The starting design is a nanobody that sits against a putative pre-16S rRNA nuclease, chiefly through its CDR2 and CDR3 loops. All structures and binding outcomes here come from computed models of the complex, and none is measured. Numbering runs sequentially along each chain rather than following an antibody scheme.

Target: MVWLGVDLGNARVGLALSDPELTFAHPAGNIHVAGDYFFAIDEVLNVIEDEHVDHVIVGLPLQMDGTEGKSAKKARRWAANLEKRLQAESEDSDSTEYQIPQVSLIDERLTTVSAHRQLFEAHKASNKHRPVVDQQSAVVILQTALDRTREQ

Starting design: EVQLQASGGGLVQAGGSLRLSCAASGRNASKYGMAWFRQAPGKEREFVTAIDYIGLVTSYTDSVKGRFTISRDNAKNTVYLEMNSLKPEDTAVYYCATIKQLSLLLLAREEAYDYWGQGTQVTVSS

Folding the sequences together gives this model.
């Protein structure tokens, strides 16, 4: 069982996946969208099924002062729609004990943490191309959530 | 079974602040989502805010946005509600509740929550 990180962008939706032990996040590609990331929902559902995801962490783009603008409200609607789609799939299941993957939102301001810096420093020494910004954002989103489980 | 103890209520003048606590105990209590509801005199219990088991997903009813902040300390199995700029209409008994898996679709439905605290009274005088 792994976790999925999602960075919602108007051009691309960035993805990250965890290891099964829920320790580290890694880049997992991008979904190209035509200006509206609601088009990515079907592909995200496929990733959830194929990778056996049990928790989805979606970035919440709050304004600098912590208030919710149009982008944050849209992200909330996207996450709720994903959950609704997951519920619809579970109702088609023969199992009465199926529990859909949890869908959670994370304040992206909380995701500027040292985990991203640590990944940056590791890649700096190798002179390798770094992941594109969207995938880096998804990794930071997911890593922040993983780190919070370790605080327990 | 999860047991919940809400505390921190009291009497405060309008514009003041209070911090409510909801301490959870029991098997796997740290793995539950938590929400605050409130019930004003003569009214139905209404959703205030919720937080998942890792401290993500804060949703607020519109009347409290910008004034209330939910947080949690999983080391203490405690969820907090920081209430600022309090108004007389915030007067209510505040209840905390838990659910095994927090649902974005069912946040405000009290029927979705498994365990409830006994509540703490908040009174805001004008």
């Amino acid at each position: 069982m792994v976790w999925l990180g999602v960075d919602l962008g108007n051009a691309r939706v960035g993805l990250a996946l965890s290891d099964p032990e829920l320790t580290f996040a890694h880049p997992a590609g991008n979904i190209h969208v035509a200006g509206d990331y609601f088009f990515a929902i079907d592909e995200v559902l496929n990733v959830i099924e194929d990778e056996h995801v049990d928790h989805v962490i979606v970035g919440l783009p709050l304004q600098m002062d912590g208030t919710e603008g149009k982008s944050a409200k849209k992200a909330r609607r996207w996450a709720a729609n994903l959950e609704k789609r997951l519920q619809a799939e579970s109702e088609d299941s023969d199992s009465t004990e199926y529990q859909i993957p949890q869908v959670s939102l994370i304040d992206e301001r909380l995701t500027t943490v040292s985990a991203h810096r640590q990944l940056f420093e590791a890649h700096k020494a190798s002179n390798k191309h770094r992941p594109v910004v969207d995938q880096q954002s998804a990794v930071v989103i997911l890593q922040t959530a993983l780190d919070r489980t370790r605080e327990q | 079974e999860v047991q919940l103890q809400a505390s921190g209520g009291g009497l405060v003048q309008a514009g003041g602040s209070l911090r409510l606590s909801c301490a959870a105990s029991g098997r796997n209590a740290s793995k539950y989502g938590m929400a605050w509801f409130r019930q004003a005199p003569g009214k139905e219990r209404e959703f205030v805010t919720a937080i998942d088991y890792i401290g993500l997903v804060t949703s607020y009813t519109d009347s409290v946005k910008g004034r209330f902040t939910i947080s949690r300390d999983n080391a203490k199995n405690t969820v907090y509600l920081e209430m600022n700029s309090l108004k007389p209409e915030d007067t209510a008994v505040y209840y905390c509740a838990t659910i095994k898996q927090l649902s974005l679709l069912l946040l405000a439905r009290e029927e979705a929550y498994d365990y409830w605290g006994q509540g703490t009274q908040v009174t805001v005088s004008s």

The binder's CDR2 lies across the target's strand residues W3, S104 and I106 and the helix bearing A145, R148 and T149, with a backbone hydrogen bond to target R76. CDR3 meets the target helix around E83 and the loop and strand from Q99 to V103.

Round 1 tests V57L+L104F. Binder V57 in CDR2 rests on target S104, while binder L104 in CDR3 lies against target A79 and V103 and bonds through its backbone to E83. With these edits, predicted binding comes out far weaker than for the starting design. The model cannot place the variant reliably. Both side chains grow, so crowding is plausible, but neither edit can be singled out.

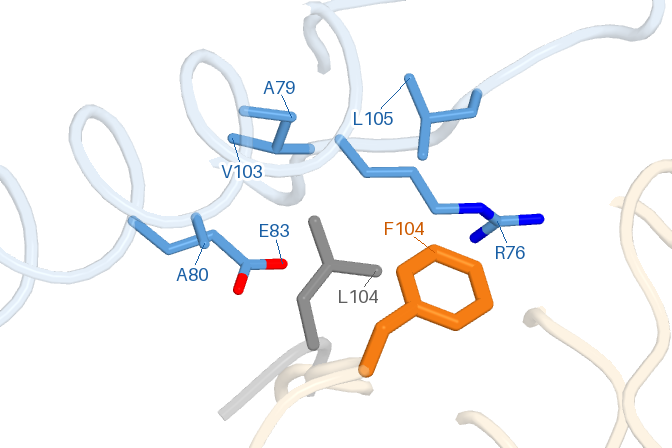
Binder L104F near target A79, E83 and V103, with the old side chain gray, the new one orange and target residues blue. Dashes in these pictures mark polar contacts in a single prediction; the text goes by what most predictions agree on, which may be fewer bonds.

Round 2 makes Q101H in CDR3, where the glutamine hydrogen-bonds to target Q99 and the I100 backbone and leans on Q102. The edit pushes predicted binding sharply downward, and no dependable pose emerges. A shorter, stiffer histidine may be unable to reach the loop's polar groups as glutamine does.

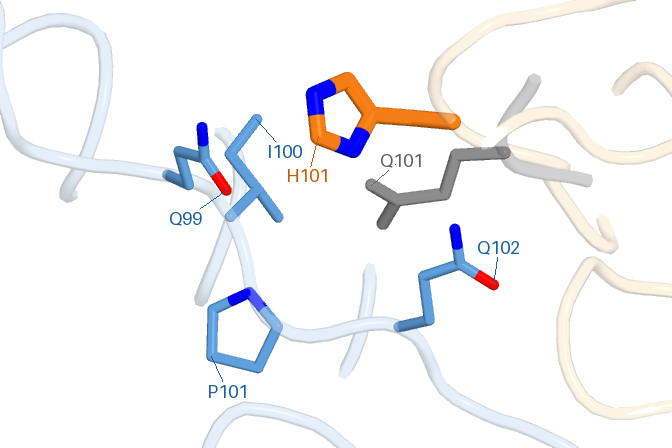
Binder Q101H beside target Q99, I100 and Q102.

Round 3 makes D52T in CDR2, replacing an aspartate that hydrogen-bonds to target S104. Set against the starting design, the variant is predicted to bind better, and D52T is carried forward. Threonine only grazes target Q102 and S104, so new contacts do not explain the gain. Removing a partly buried charge may be worth more than the lost bond.

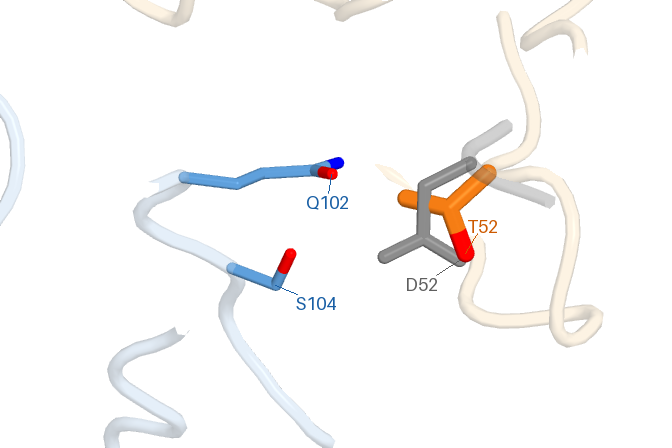
Binder D52T beside target Q102 and S104.

Round 4 tests T58S+Q101K. Binder T58 in CDR2 makes the backbone bond to target R76, and Q101 engages target Q99, I100 and Q102. Of the variant and the best design so far, the better predicted binder is the variant, and both edits are kept. S58 preserves the R76 bond. K101 retains I100 and Q102, though not Q99 in this model. Lysine, like glutamine, is a long, flexible hydrogen-bond donor, which may explain why it fits, but the gain belongs to the pair.

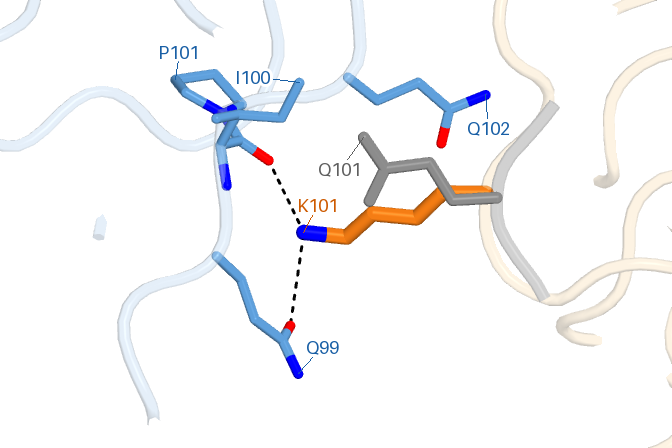
Binder Q101K beside target Q99, I100 and Q102.

Round 5 tests S30A+L104F. Binder S30 in CDR1 just brushes target Q152, and binder L104 sits between target A79 and V103. If these edits were made, binding would be expected to suffer badly. A30 still brushes Q152. F104 keeps the leucine's contacts and also presses on target E83 and L105, while the binder's own L105 loses target A80. The ring may displace its neighbor, although phenylalanine is never tested here alone.

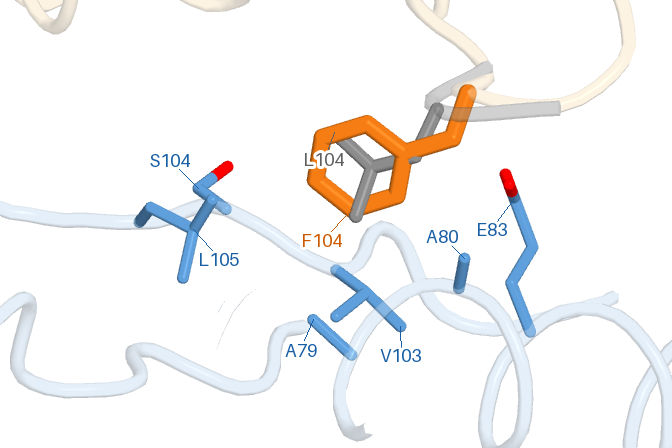
Binder L104F among target A79, A80, E83, V103 and L105.

Round 6 tests S103N+L104R in CDR3. Binder S103 hydrogen-bonds to target E83, next to the nonpolar contacts of binder L104. Predicted affinity is heavily compromised, and the model settles on no clear pose. Arginine would bring a charge into the nonpolar site by target A79 and V103, a likely cost, though the asparagine may contribute.

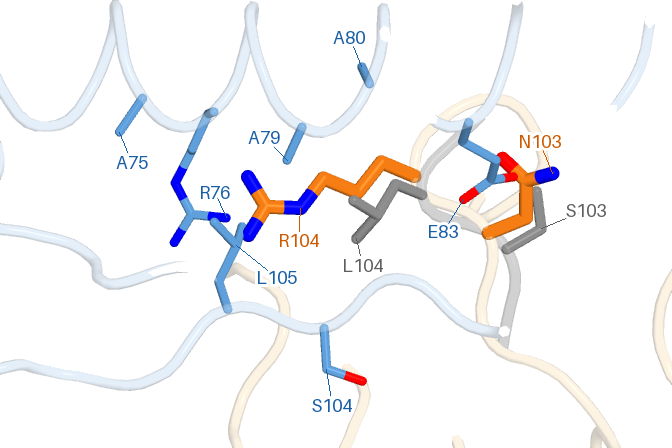
Binder S103N+L104R, laid onto the earlier design's pose, near target R76, A79, A80 and E83.

Round 7 tests I54M+S59E in CDR2. Binder I54 nestles against target W3 and A145 and bonds through its backbone to R148, while binder S59 lies at the fringe of target R76. With this pair, modelled binding comes out much weaker than for the best design so far. The variant's placement is uncertain. Flexible methionine may fit less snugly than branched isoleucine, and a glutamate near R76 does not rescue the pair.

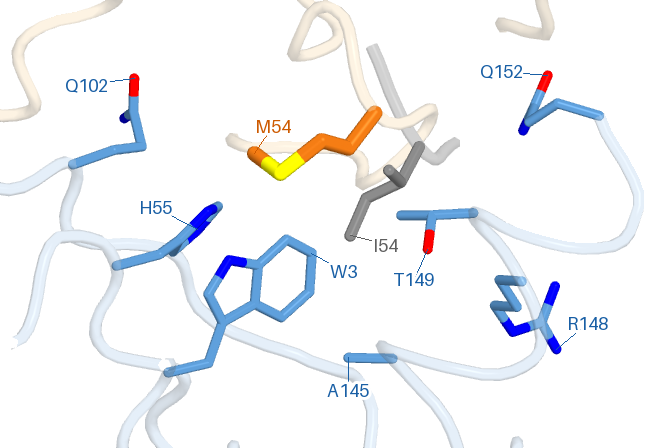
Binder I54M near target W3, A145, R148 and T149.

Round 8 makes L56F in CDR2, where the leucine covers target I106 and R148. The edit drives predicted binding steeply down. F56 keeps both contacts and reaches target A145, but binder I54 loses its own contact with A145. The larger ring appears to compete with its neighbor for the same surface.

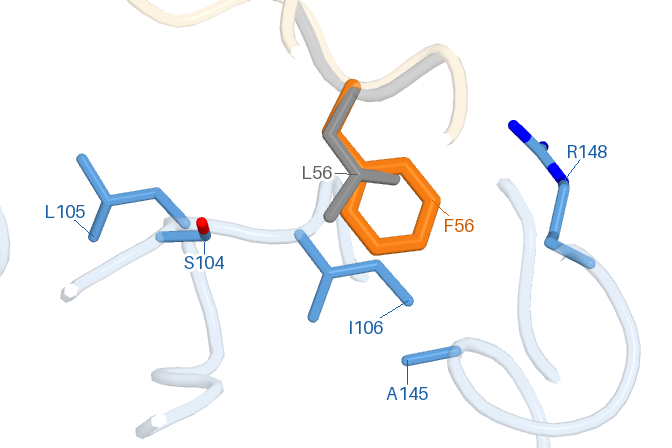
Binder L56F near target I106, A145 and R148.

Round 9 makes S103Y, replacing the binder serine that hydrogen-bonds to target E83. Compared with the best design so far, the variant is superior in predicted binding, and the edit is retained. Y103 lies against target E83, I100 and Q102 and hydrogen-bonds to the I100 backbone. Binder L104 gains side-chain contact with E83, while binder L105 loses target A80. The ring probably fills the space between target helix and loop, with its hydroxyl anchoring the far end.

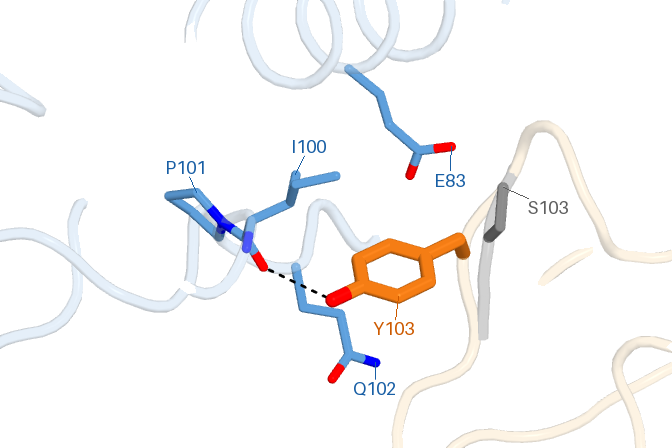
Binder S103Y among target E83, I100 and Q102.

Round 10 tests A29V+Y103S. Binder A29 in CDR1 has no lasting target contact, and Y103 spans target E83, I100 and Q102. Of the two designs, the best so far is the better predicted binder. V29 also stays clear of the target. S103 restores the hydrogen bond to E83, and binder L105 regains target A80, but binder L104 loses its side-chain contact with E83 and I54 lets go of target R148. Losing the tyrosine is the likelier cause, given round 9.

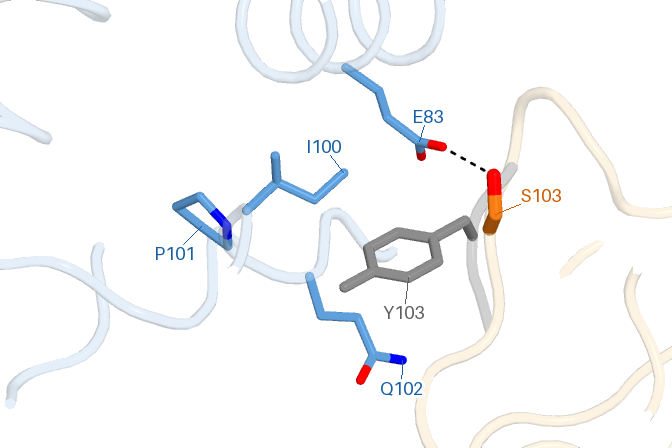
Binder Y103S among target E83, I100 and Q102.

Round 11 makes Y103K, changing only the tyrosine that bridges target E83 and the I100 loop. This edit would probably impair binding severely. K103 touches only target I100, forming no salt bridge with E83, and binder I54 loses its side-chain contact with target R148. Length and a complementary charge seem to be poor substitutes for a broad ring with a hydroxyl.

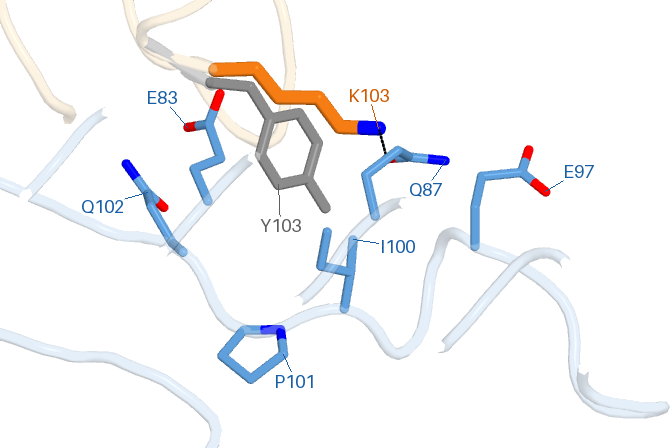
Binder Y103K near target E83, I100 and Q102.

Round 12 tests T52K+I54V. Binder T52 skims target Q102 and S104, while I54 contacts target W3, A145, R148 and T149. Predicted affinity falls greatly, and the model finds no trustworthy pose. Lysine returns a charge to position 52 and adds bulk, and valine shortens a well-surrounded side chain. Either could be responsible.

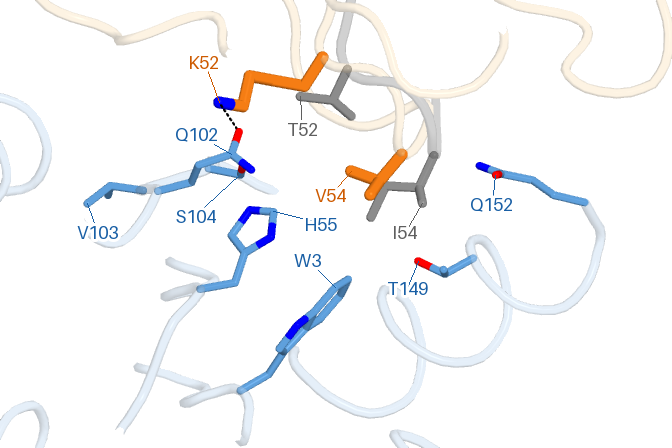
Binder T52K+I54V near target W3, Q102, S104 and T149.

Round 13 makes L105R in CDR3. The binder's leucine lies along target E83 and K84 and bonds through its backbone to E83. With arginine, computed binding comes out far weaker than for the best design so far, and the complex is poorly defined. Leucine probably uses the nonpolar stems of these charged residues, whereas arginine would put a positive charge close to K84.

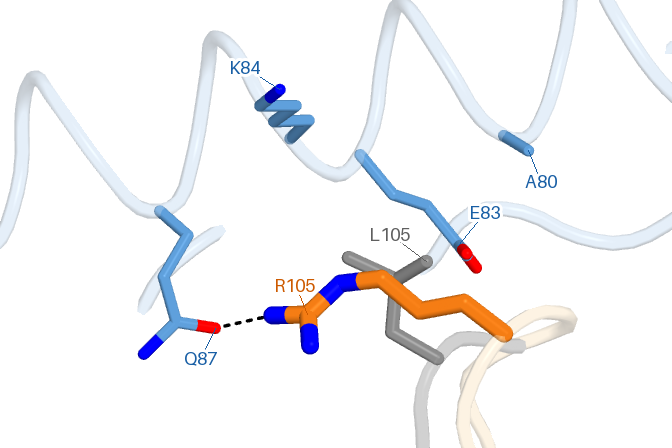
Binder L105R near target A80, E83, K84 and Q87.

Round 14 tests S58A+S59N in CDR2. Binder S58 holds target R76 through its backbone, and S59 touches it only lightly. The pair moves predicted binding upward and is carried forward. A58 keeps the backbone bond, which needs no hydroxyl, and N59 remains peripheral. Elsewhere, binder K101 regains contact with target Q102, which had lapsed in the preceding best design. The local contacts do not explain the gain.

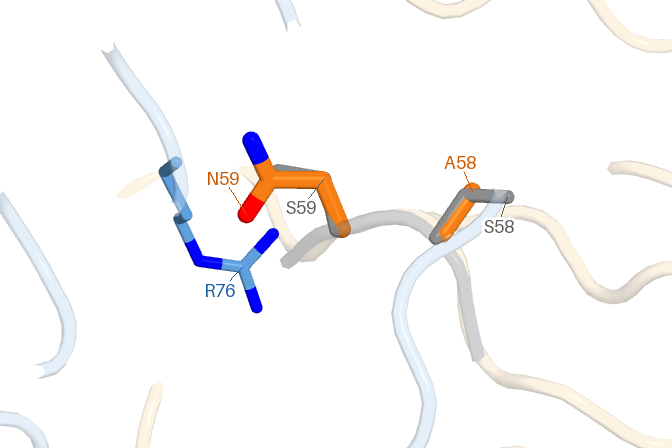
Binder S58A+S59N beside target R76.

Round 15 makes T52P, where the binder's threonine now only grazes target S104. Set against the best design so far, the variant is far inferior in predicted binding. P52 makes no steady contact. Binder V57 picks up target L60, L105 and I106, but I54 loses target A145 and both its side-chain and backbone contacts with R148. Proline's constrained backbone probably reshapes CDR2 at the expense of I54.

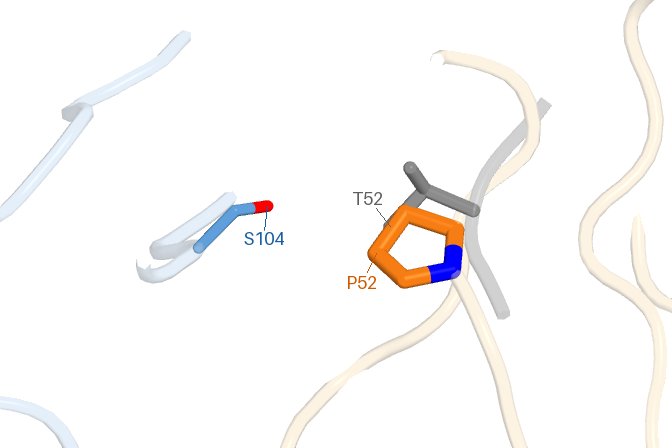
Binder T52P beside target S104.

The overall best is the round 14 design, which differs from the start by D52T+T58A+S59N+Q101K+S103Y. Its predicted binding is far better than the starting design's, and its interface is modelled with confidence.

Final design: EVQLQASGGGLVQAGGSLRLSCAASGRNASKYGMAWFRQAPGKEREFVTAITYIGLVANYTDSVKGRFTISRDNAKNTVYLEMNSLKPEDTAVYYCATIKKLYLLLLAREEAYDYWGQGTQVTVSS

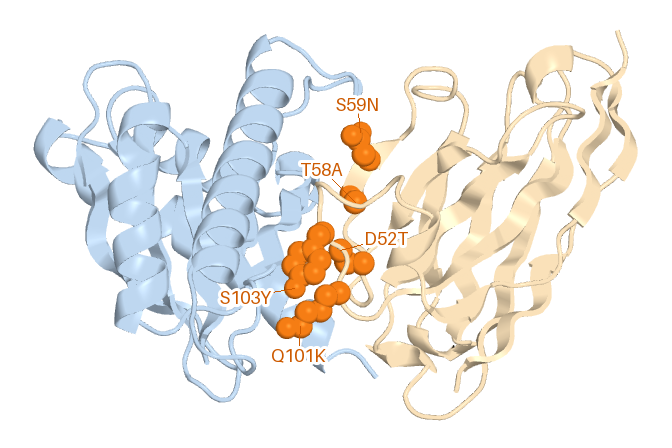
The final complex, with the target pale blue, the binder pale orange and side chains that differ from the start as orange spheres.

In CDR2, the predictions favor aliphatic side chains of the original size: binder I54 against target W3, A145, R148 and T149, and L56 against target I106 and R148. Position 52 does best with small, uncharged threonine. Position 58 bonds to target R76 through its backbone, so alanine suffices.

In CDR3, they favor a long, flexible donor at binder position 101, where the final lysine hydrogen-bonds to target Q99 and rests on Q102. Tyrosine at 103 links target E83 to the I100 backbone. Binder leucines 104 and 105 cover target A79, V103, E83 and K84, and both bond to E83 through their backbones.

The predictions argue against proline at binder position 52, phenylalanine at 56, histidine at 101, lysine at 103 and arginine at 105. Replacements of I54 or L104, and lysine at 52, also look unfavorable, though these are tested only alongside other edits. Overall, the models favor a close fit and backbone hydrogen bonds over added charge aimed at target E83 or bulk that displaces a neighbor.